User: Which surface of this Bradyrhizobium ester cyclase does my 63-residue minibinder cover?

Target: MLMTIPKTIDRRPSGADTVTVDEMKRIVSELAAVKSKQDIEAALAIYHPEGVLQSPPMGARSQGADELRRGLEIFFKFAPDYSVQLTGQAADGDTLCSWGTISFTPAYTFRGAKPNGARVTTPVFILFRFKDRKIVWESFHFDLADVAHQAGVPAEAYRRP

Starting binder: MTKQEELKELIAEIDRLLKIKDFRPEEIEVHREIKANADSYNEEEKQEKIYDLIFFLLYIYLF

Computed backbone of the complex, before any changes:
């Protein structure tokens, strides 16, 4: 037979290329573990090079490795003992929803308001999307007013002016 | 790194970000004041200003 090999030999099955829910959960569990150790380079390795991390309650958004690195550096300066404990997850298509708690001791005053030294713990809800088995999009949600309350500072101390 | 070096690096970072990010009027004014007085702060004041600038960066990048 003199026919050329069909292009289908060069293809990967779409099912083998798709991130499964179990893979999504493992990727996010690893991210939670490395962020709870403040391991910025390990965290960056989990994000897609064009990844977006946003926090709509803060109006904050980072895109790409350089902004993601700087954002993590800045966040861990504020929250050097940050930890996250995810207690449940659910997938809808290519989106994984994760929920649990975040805990940290706010390190810094702003506008003269000094935190009381308490380790705050507050609910978190996080959305993830994936590309090439990496996190390409993350939306991070929590109650900043609850953080301020637990830290013993006025709500406006952490609110963007 | 010294607090003076850290303060100067944060001032320079915000100078660059002012060209490409939307800062609020109060943030711009506080940054301008810190920049103008950067060589005059004592060590406790430097630490407080460093914290203020870190908070501006939290609102730019993420939390």
């Amino acid at each position: 037979m003199l026919m050329t090999i069909p292009k289908t030999i060069d293809r990967r099955p779409s099912g083998a290329d798709t991130v499964t829910v179990d893979e999504m959960k493992r990727i996010v569990s690893e991210l939670a573990a490395v962020k709870s150790k403040q391991d910025i380079e390990a965290a960056l390795a989990i994000y897609h090079p064009e990844g977006v991390l946003q926090s709509p309650p803060m109006g904050a958004r980072s895109q790409g490795a350089d902004e993601l690195r700087r954002g993590l550096e800045i966040f861990f300066k504020f929250a050097p003992d940050y930890s996250v404990q995810l207690t449940g997850q659910a997938a809808d298509g290519d989106t994984l929803c994760s929920w649990g708690t975040i805990s940290f001791t706010p390190a810094y005053t702003f506008r003269g308001a000094k935190p009381n030294g308490a380790r705050v713990t507050t609910p978190v809800f996080i959305l993830f999307r994936f590309k090439d088995r990496k996190i390409v999009w993350e939306s991070f949600h929590f109650d900043l007013a609850d953080v301020a309350h637990q830290a013993g500072v006025p709500a406006e101390a952490y609110r963007r002016p | 790194m010294t607090k003076q070096e850290e303060l100067k690096e944060l001032i320079a970072e915000i100078d660059r970000l002012l060209k490409i990010k939307d800062f609020r009027p109060e943030e711009i004014e506080v940054h301008r004041e810190i920049k103008a007085n950067a060589d005059s702060y004592n060590e406790e004041e430097k630490q407080e200003k460093i914290y203020d600038l870190i908070f501006f960066l939290l609102y730019i990048y993420l939390f």

Expert: It covers a hydrophobic patch that includes target I74, F75, F78, Y108, F110 and Y158, bordered by the charged E67, R70, R111 and R160. The binder's third helix supplies most of the contact. Every structure and binding outcome here is computed, not measured.

User: If we make Y59F in the binder, do we lose affinity?

Expert: No, predicted affinity is kept. In helix 3, Y59 hydrogen-bonds to the target backbone from Y158 to R160. Phenylalanine gives up those bonds but still touches target M58 and R160 and reaches L144, suggesting that the hydroxyl is dispensable. The starting design remains the parent, the best so far.

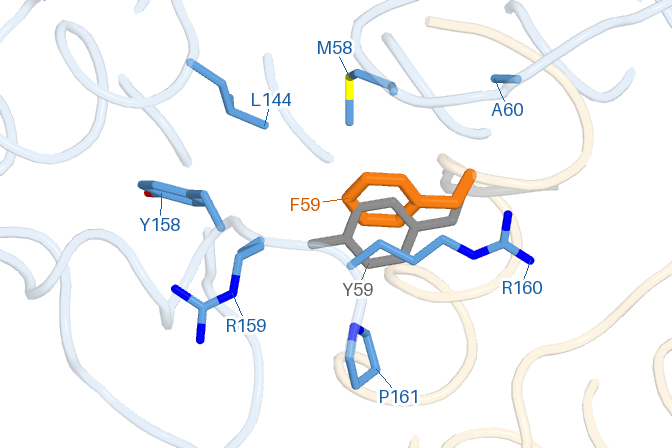
Y59F, with the old side chain gray, the new one orange, and target residues including M58, L144 and R160 blue. Dashes in these pictures mark polar contacts in a single prediction; the text counts only contacts that most of the models share.

User: Does L57Y make the binder stickier?

Expert: No, it is predicted to be far less sticky. L57 in helix 3 rests against target I74. The mutant cannot be placed reliably on the target, so its contacts are unknown, though the ring may be too bulky here.

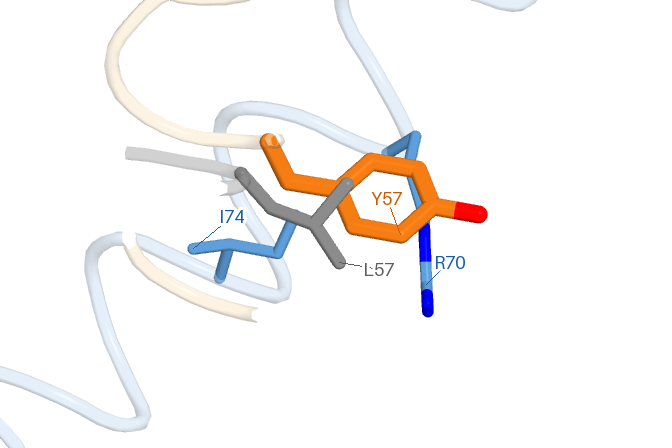
L57Y beside target R70 and I74.

User: Would I54L+F56I help or hurt the interaction?

Expert: It is predicted to help, and this mutant becomes the parent. In helix 3, residue 54 keeps target K77 and Y108 but leaves I74, while residue 56 stays against F110. Binder Y59 gains packing with target Y158, and binder Y61 with I74. The reshaped hydrophobic face may seat better, but neither substitution can be credited alone.

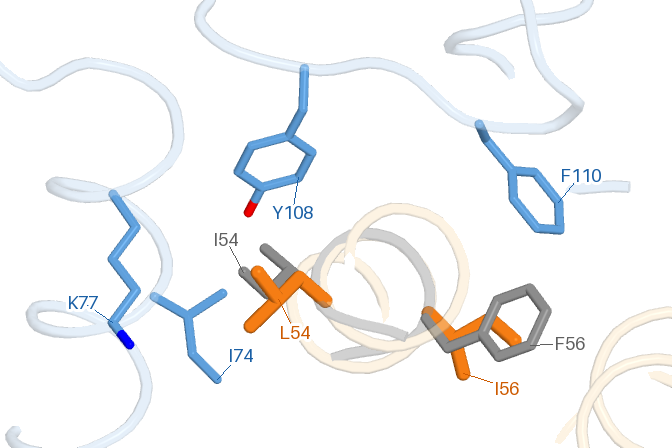
I54L+F56I with target I74, K77, Y108 and F110.

User: How does F55M compare with the parent in affinity?

Expert: It far outperforms the parent in the predictions and is carried forward. Methionine, in helix 3, touches the same target residues as phenylalanine: F78, Y108, T109, F110 and Y158. Binder K21 and I60 gain hydrogen bonds to the backbone of target R61. A flexible chain plausibly fits this aromatic pocket better than a rigid ring, letting the helix settle.

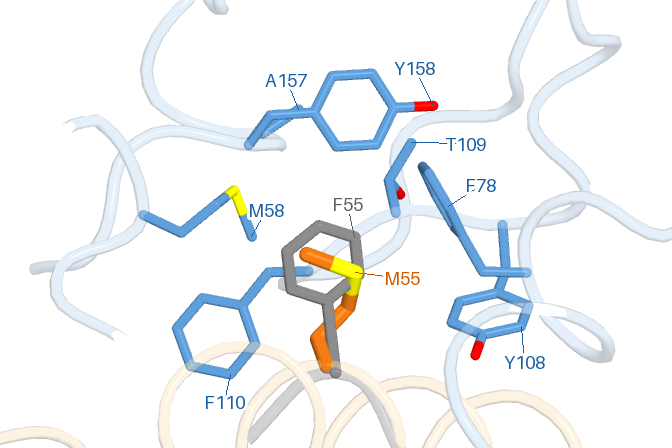
F55M among target F78, Y108, F110 and Y158.

User: Does E6N+R24D bind more tightly than the parent?

Expert: No, far less tightly, as modelled. Residue 6 in helix 1 loses a glancing contact with target K77. In the binder's loop, D24 replaces like-charge proximity to target R160 with a salt bridge, but loses arginine's hydrogen bond to the P161 backbone. The contacts do not clearly explain so large a drop.

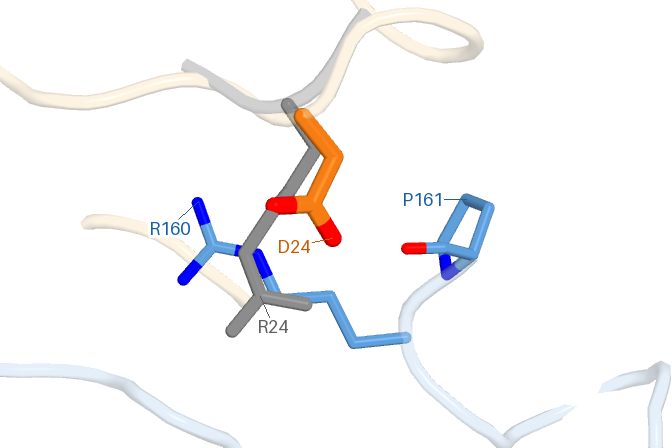
R24D beside target R160 and P161.

User: If we make Y51L, do we lose affinity?

Expert: Yes, predicted affinity falls. Both side chains lie against target Y108 from helix 3, so the contacts offer no clear reason.

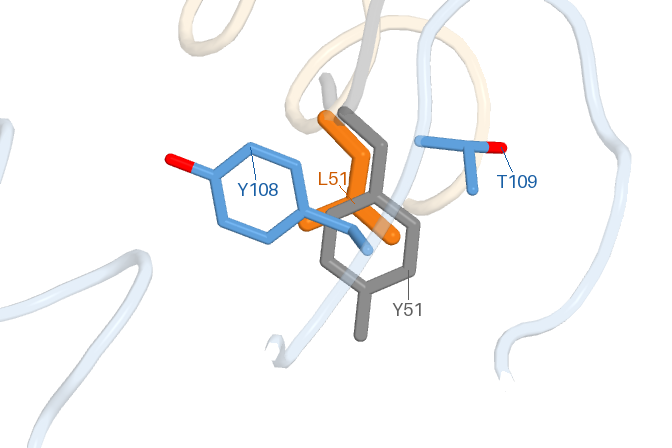
Y51L beside target Y108 and T109.

User: Does M55V make the binder stickier?

Expert: No, it is computed to be far less sticky. Valine retains target Y108 and F110 but loses F78, T109 and Y158, and the backbone bond from binder I60 to target R61 disappears. This short, branched side chain probably cannot span the pocket.

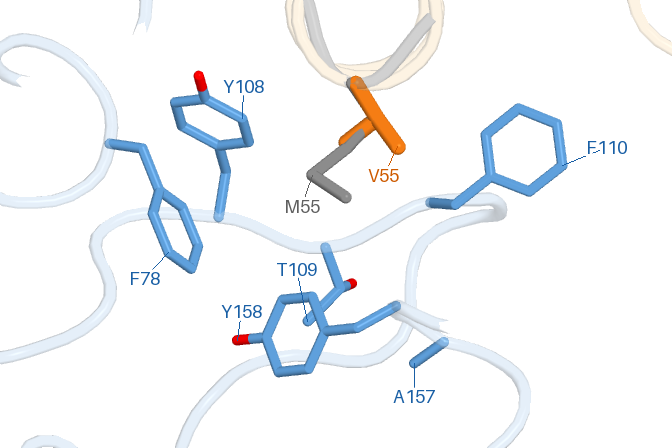
M55V among target F78, Y108, F110 and Y158.

User: Would M55F+Y61E help or hurt?

Expert: It is predicted to hurt greatly. The restored phenylalanine loses target F78 and picks up R159. At the end of helix 3, binder Y61 covers target E67, R70 and G71, whereas glutamate touches R70 and I74 and makes a backbone hydrogen bond to S62. Undoing the favorable methionine probably contributes, and an acid near target E67 may too, but its share is unknown.

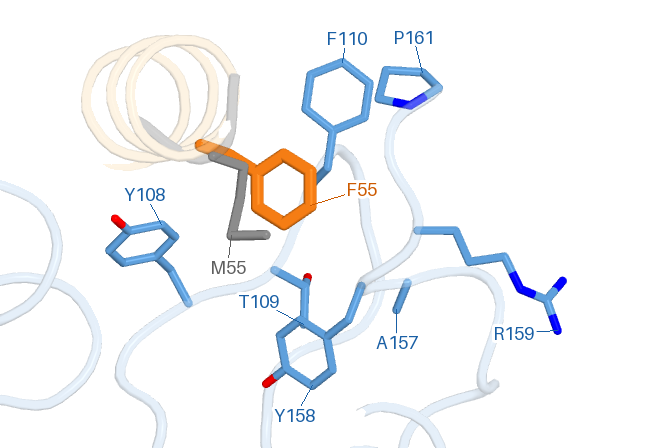
M55F among target Y108, F110, Y158 and R159.

User: How does E13Q+E48H compare with the parent?

Expert: It falls short in predicted affinity. In helix 1, the salt bridge from E13 to target R70 becomes a neutral hydrogen bond. Residue 48 in helix 3 has no lasting target contact in either form. The lost charge pair is a plausible cause, though the substitutions are not separated.

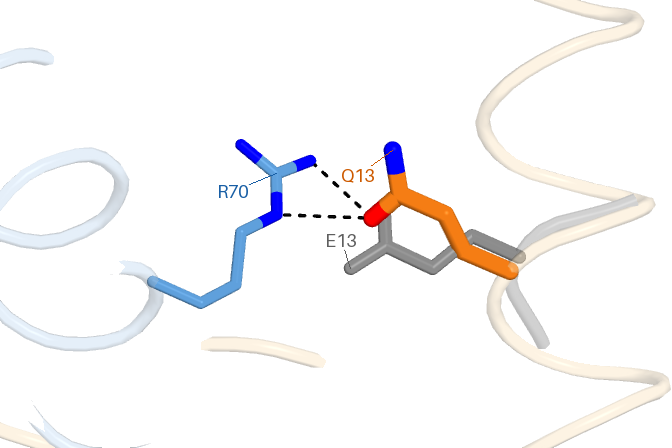
E13Q beside target R70.

User: Does I60V bind more tightly than the parent?

Expert: No, less tightly, by prediction. I60 in helix 3 forms a backbone-to-backbone hydrogen bond with target R61, while valine only grazes R61 and R160. Isoleucine's extra carbon may help position the binder's main chain.

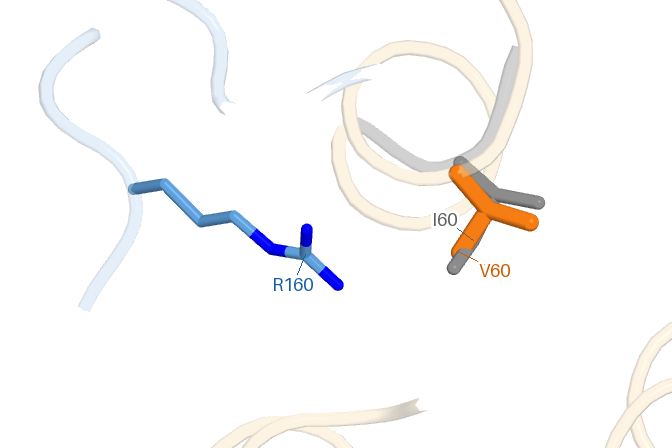
I60V near target R160.

User: If we make Y59W, do we lose affinity?

Expert: No, we gain predicted affinity, and this becomes the parent. Tryptophan keeps tyrosine's contacts with target M58 and Y158 through P161, and adds F110. The hydrogen bond to the Y158 backbone stays, while that to R159 goes. The broader ring probably fills more of this hydrophobic surface.

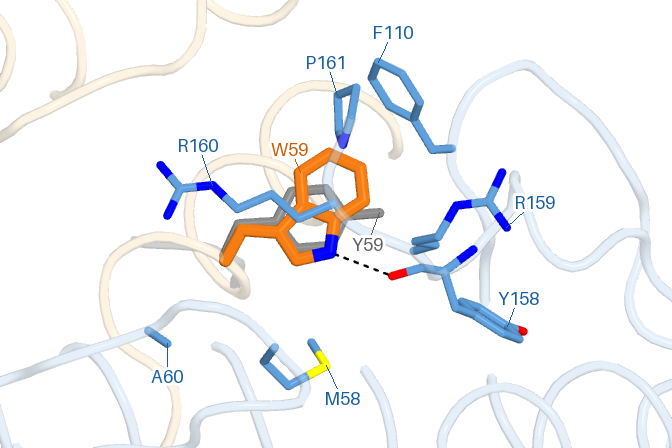
Y59W among target M58, F110 and Y158 through P161.

User: Does E48Q make the binder stickier?

Expert: No, it is modelled as about equally sticky, so the parent stays. In this parent E48 touches target G112. Glutamine keeps that contact and adds a hydrogen bond to the T109 backbone, which may do little more than replace a bond to water.

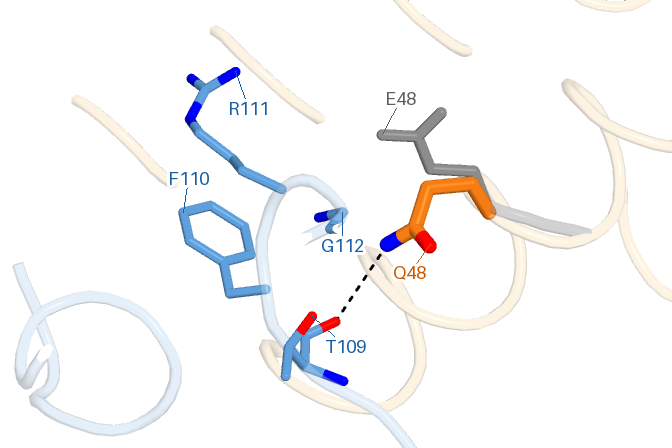
E48Q beside target T109 through G112.

User: Would L62G help or hurt?

Expert: It is predicted to help, and is carried forward. In the binder's tail, leucine leans on target S55 and M58, whereas glycine only brushes L53, S55, A60, G71 and F75. Binder W59 gains a backbone hydrogen bond with target R160. Direct packing does not explain the gain, but glycine's small size or flexibility may let the tail settle.

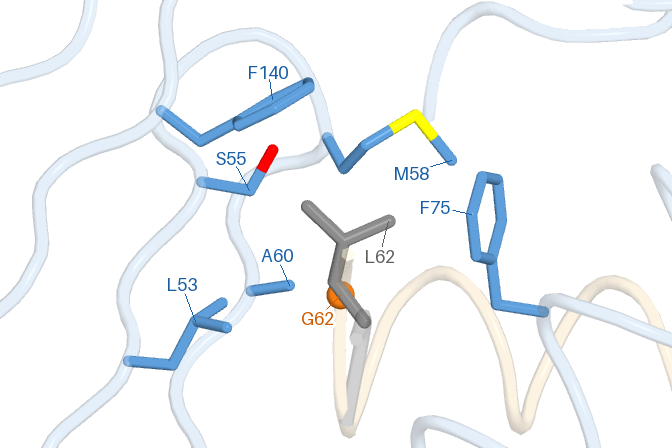
L62G among target L53, S55, M58, A60 and F75.

User: How does R24M compare with the parent?

Expert: It matches the parent closely in predicted affinity and is not kept. Methionine lies against target R160 and P161, removing both the like-charge pairing with R160 and the hydrogen bond to P161. Those effects may cancel.

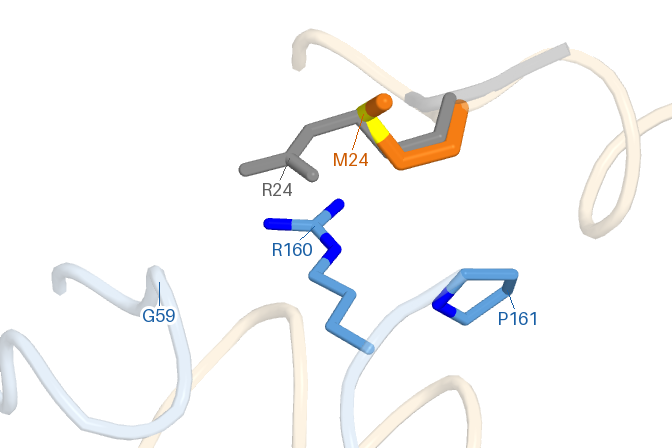
R24M near target G59, R160 and P161.

User: Does D22I bind more tightly than the parent?

Expert: No, about as tightly, as computed, and the parent stays. Both versions of this loop residue bond to target R160 through the binder's backbone, which may be why the side chain matters little.

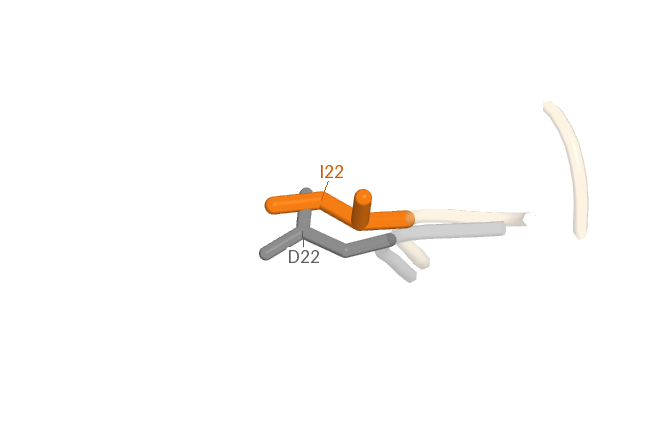
D22I, with no target residue close enough to be drawn.

User: If we make L58Y+I60Y, do we lose affinity?

Expert: Yes, predicted affinity falls sharply. In helix 3, Y58 keeps leucine's target neighbors M58, I74, F75 and F78. Binder Y60 keeps the backbone bond to target R61 and adds a hydrogen bond to E67. However, binder K21 loses its links to both those residues, and binder D22 its bond to target R160. The larger rings may displace that binder loop, or a hydroxyl may sit badly among nonpolar neighbors.

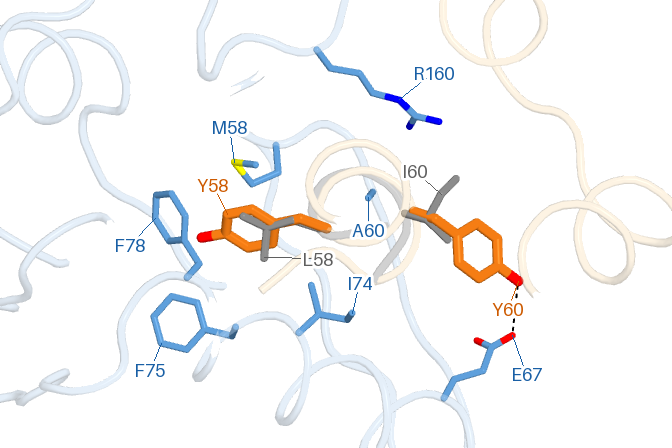
L58Y+I60Y with target M58, E67, I74, F75 and F78.

User: Does D52R make the binder stickier?

Expert: No, it is predicted to be about equally sticky and is not kept. This helix 3 residue stays against target F110, and its hydrogen bond moves from the R111 backbone to that of F110. Arginine brings a like charge near target R111, and binder E27, V30 and M55 lose some packing. The contacts leave the lack of a penalty unexplained.

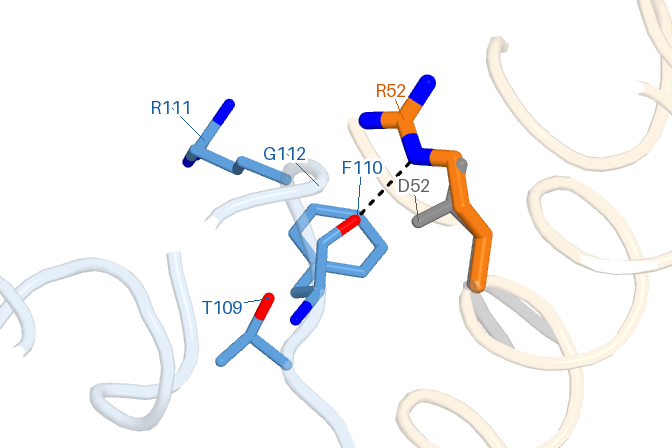
D52R beside target F110 and R111.

User: Would Y51N help or hurt?

Expert: Neither, really, in the predictions, so the parent stays. Asparagine touches target Y108 as tyrosine does. A ring therefore seems unnecessary here, despite leucine's poorer showing in an earlier parent. A polar group may suit the position.

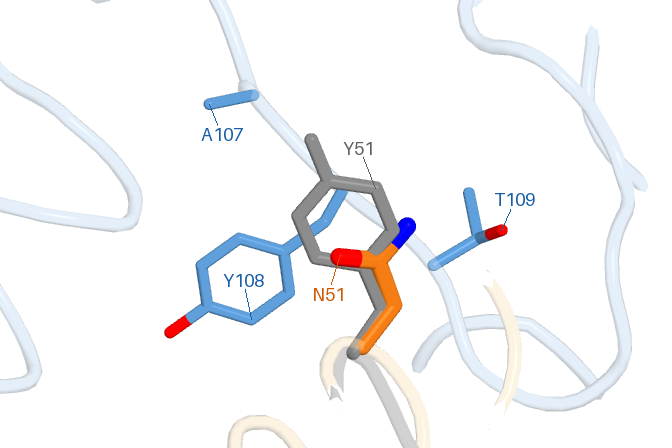
Y51N beside target A107, Y108 and T109.

User: How does E27W+M55G compare with the parent?

Expert: It falls far short in predicted affinity. In helix 2, W27 trades a salt bridge with target R160 for contact with F110 and P161, and binder E26 loses its salt bridge with target R111. Glycine vacates methionine's pocket, only skimming target Y108 and F110. The empty pocket, a less stable helix and the lost charge pairs could all contribute.

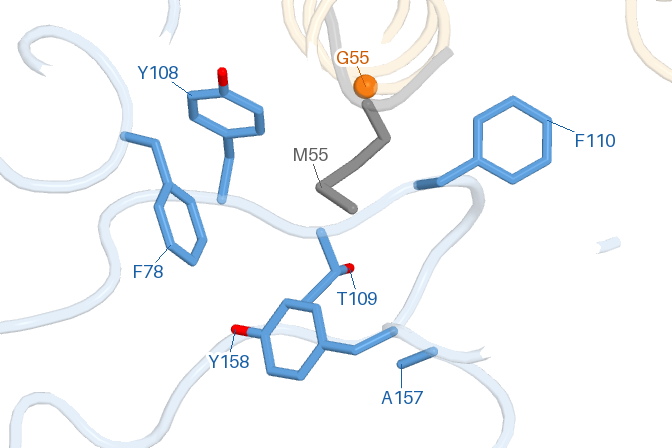
M55G among target F78, Y108, F110 and Y158.

User: Which design is best overall?

Expert: The one carrying I54L+F55M+F56I+Y59W+L62G. It is predicted to bind far better than the start, with a confidently modelled interface.

Final binder: MTKQEELKELIAEIDRLLKIKDFRPEEIEVHREIKANADSYNEEEKQEKIYDLLMILLWIYGF

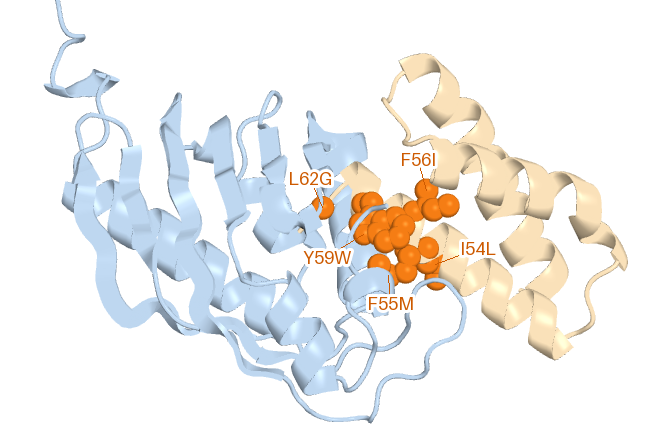
The final complex, with the target pale blue, the binder pale orange, and side chains that differ from the start as orange spheres.

User: What does this target want from a binder?

Expert: The predictions favor a hydrophobic third helix with closely fitted side chains. At binder position 55, long, flexible methionine does much better than phenylalanine or valine against target F78, Y108, F110 and Y158. At 59 they favor tryptophan, spanning target M58, F110 and the C-terminal residues. They also favor binder L54 and I56 as a pair, leucine over tyrosine at 57, isoleucine over valine at 60, and glycine over leucine at 62. Binder L58, Y61 and F63 complete the packing.

Around that core, the best design pairs binder E13, K21, E26 and E27 with target R70, E67, R111 and R160, respectively, though no mutant isolates these salt bridges. Binder positions 22, 24, 48, 51 and 52 each tolerate a substitution without predicted gain. The predictions argue against shortening residue 55, putting leucine at 51, and placing tyrosine at 57 or at 58 and 60 together.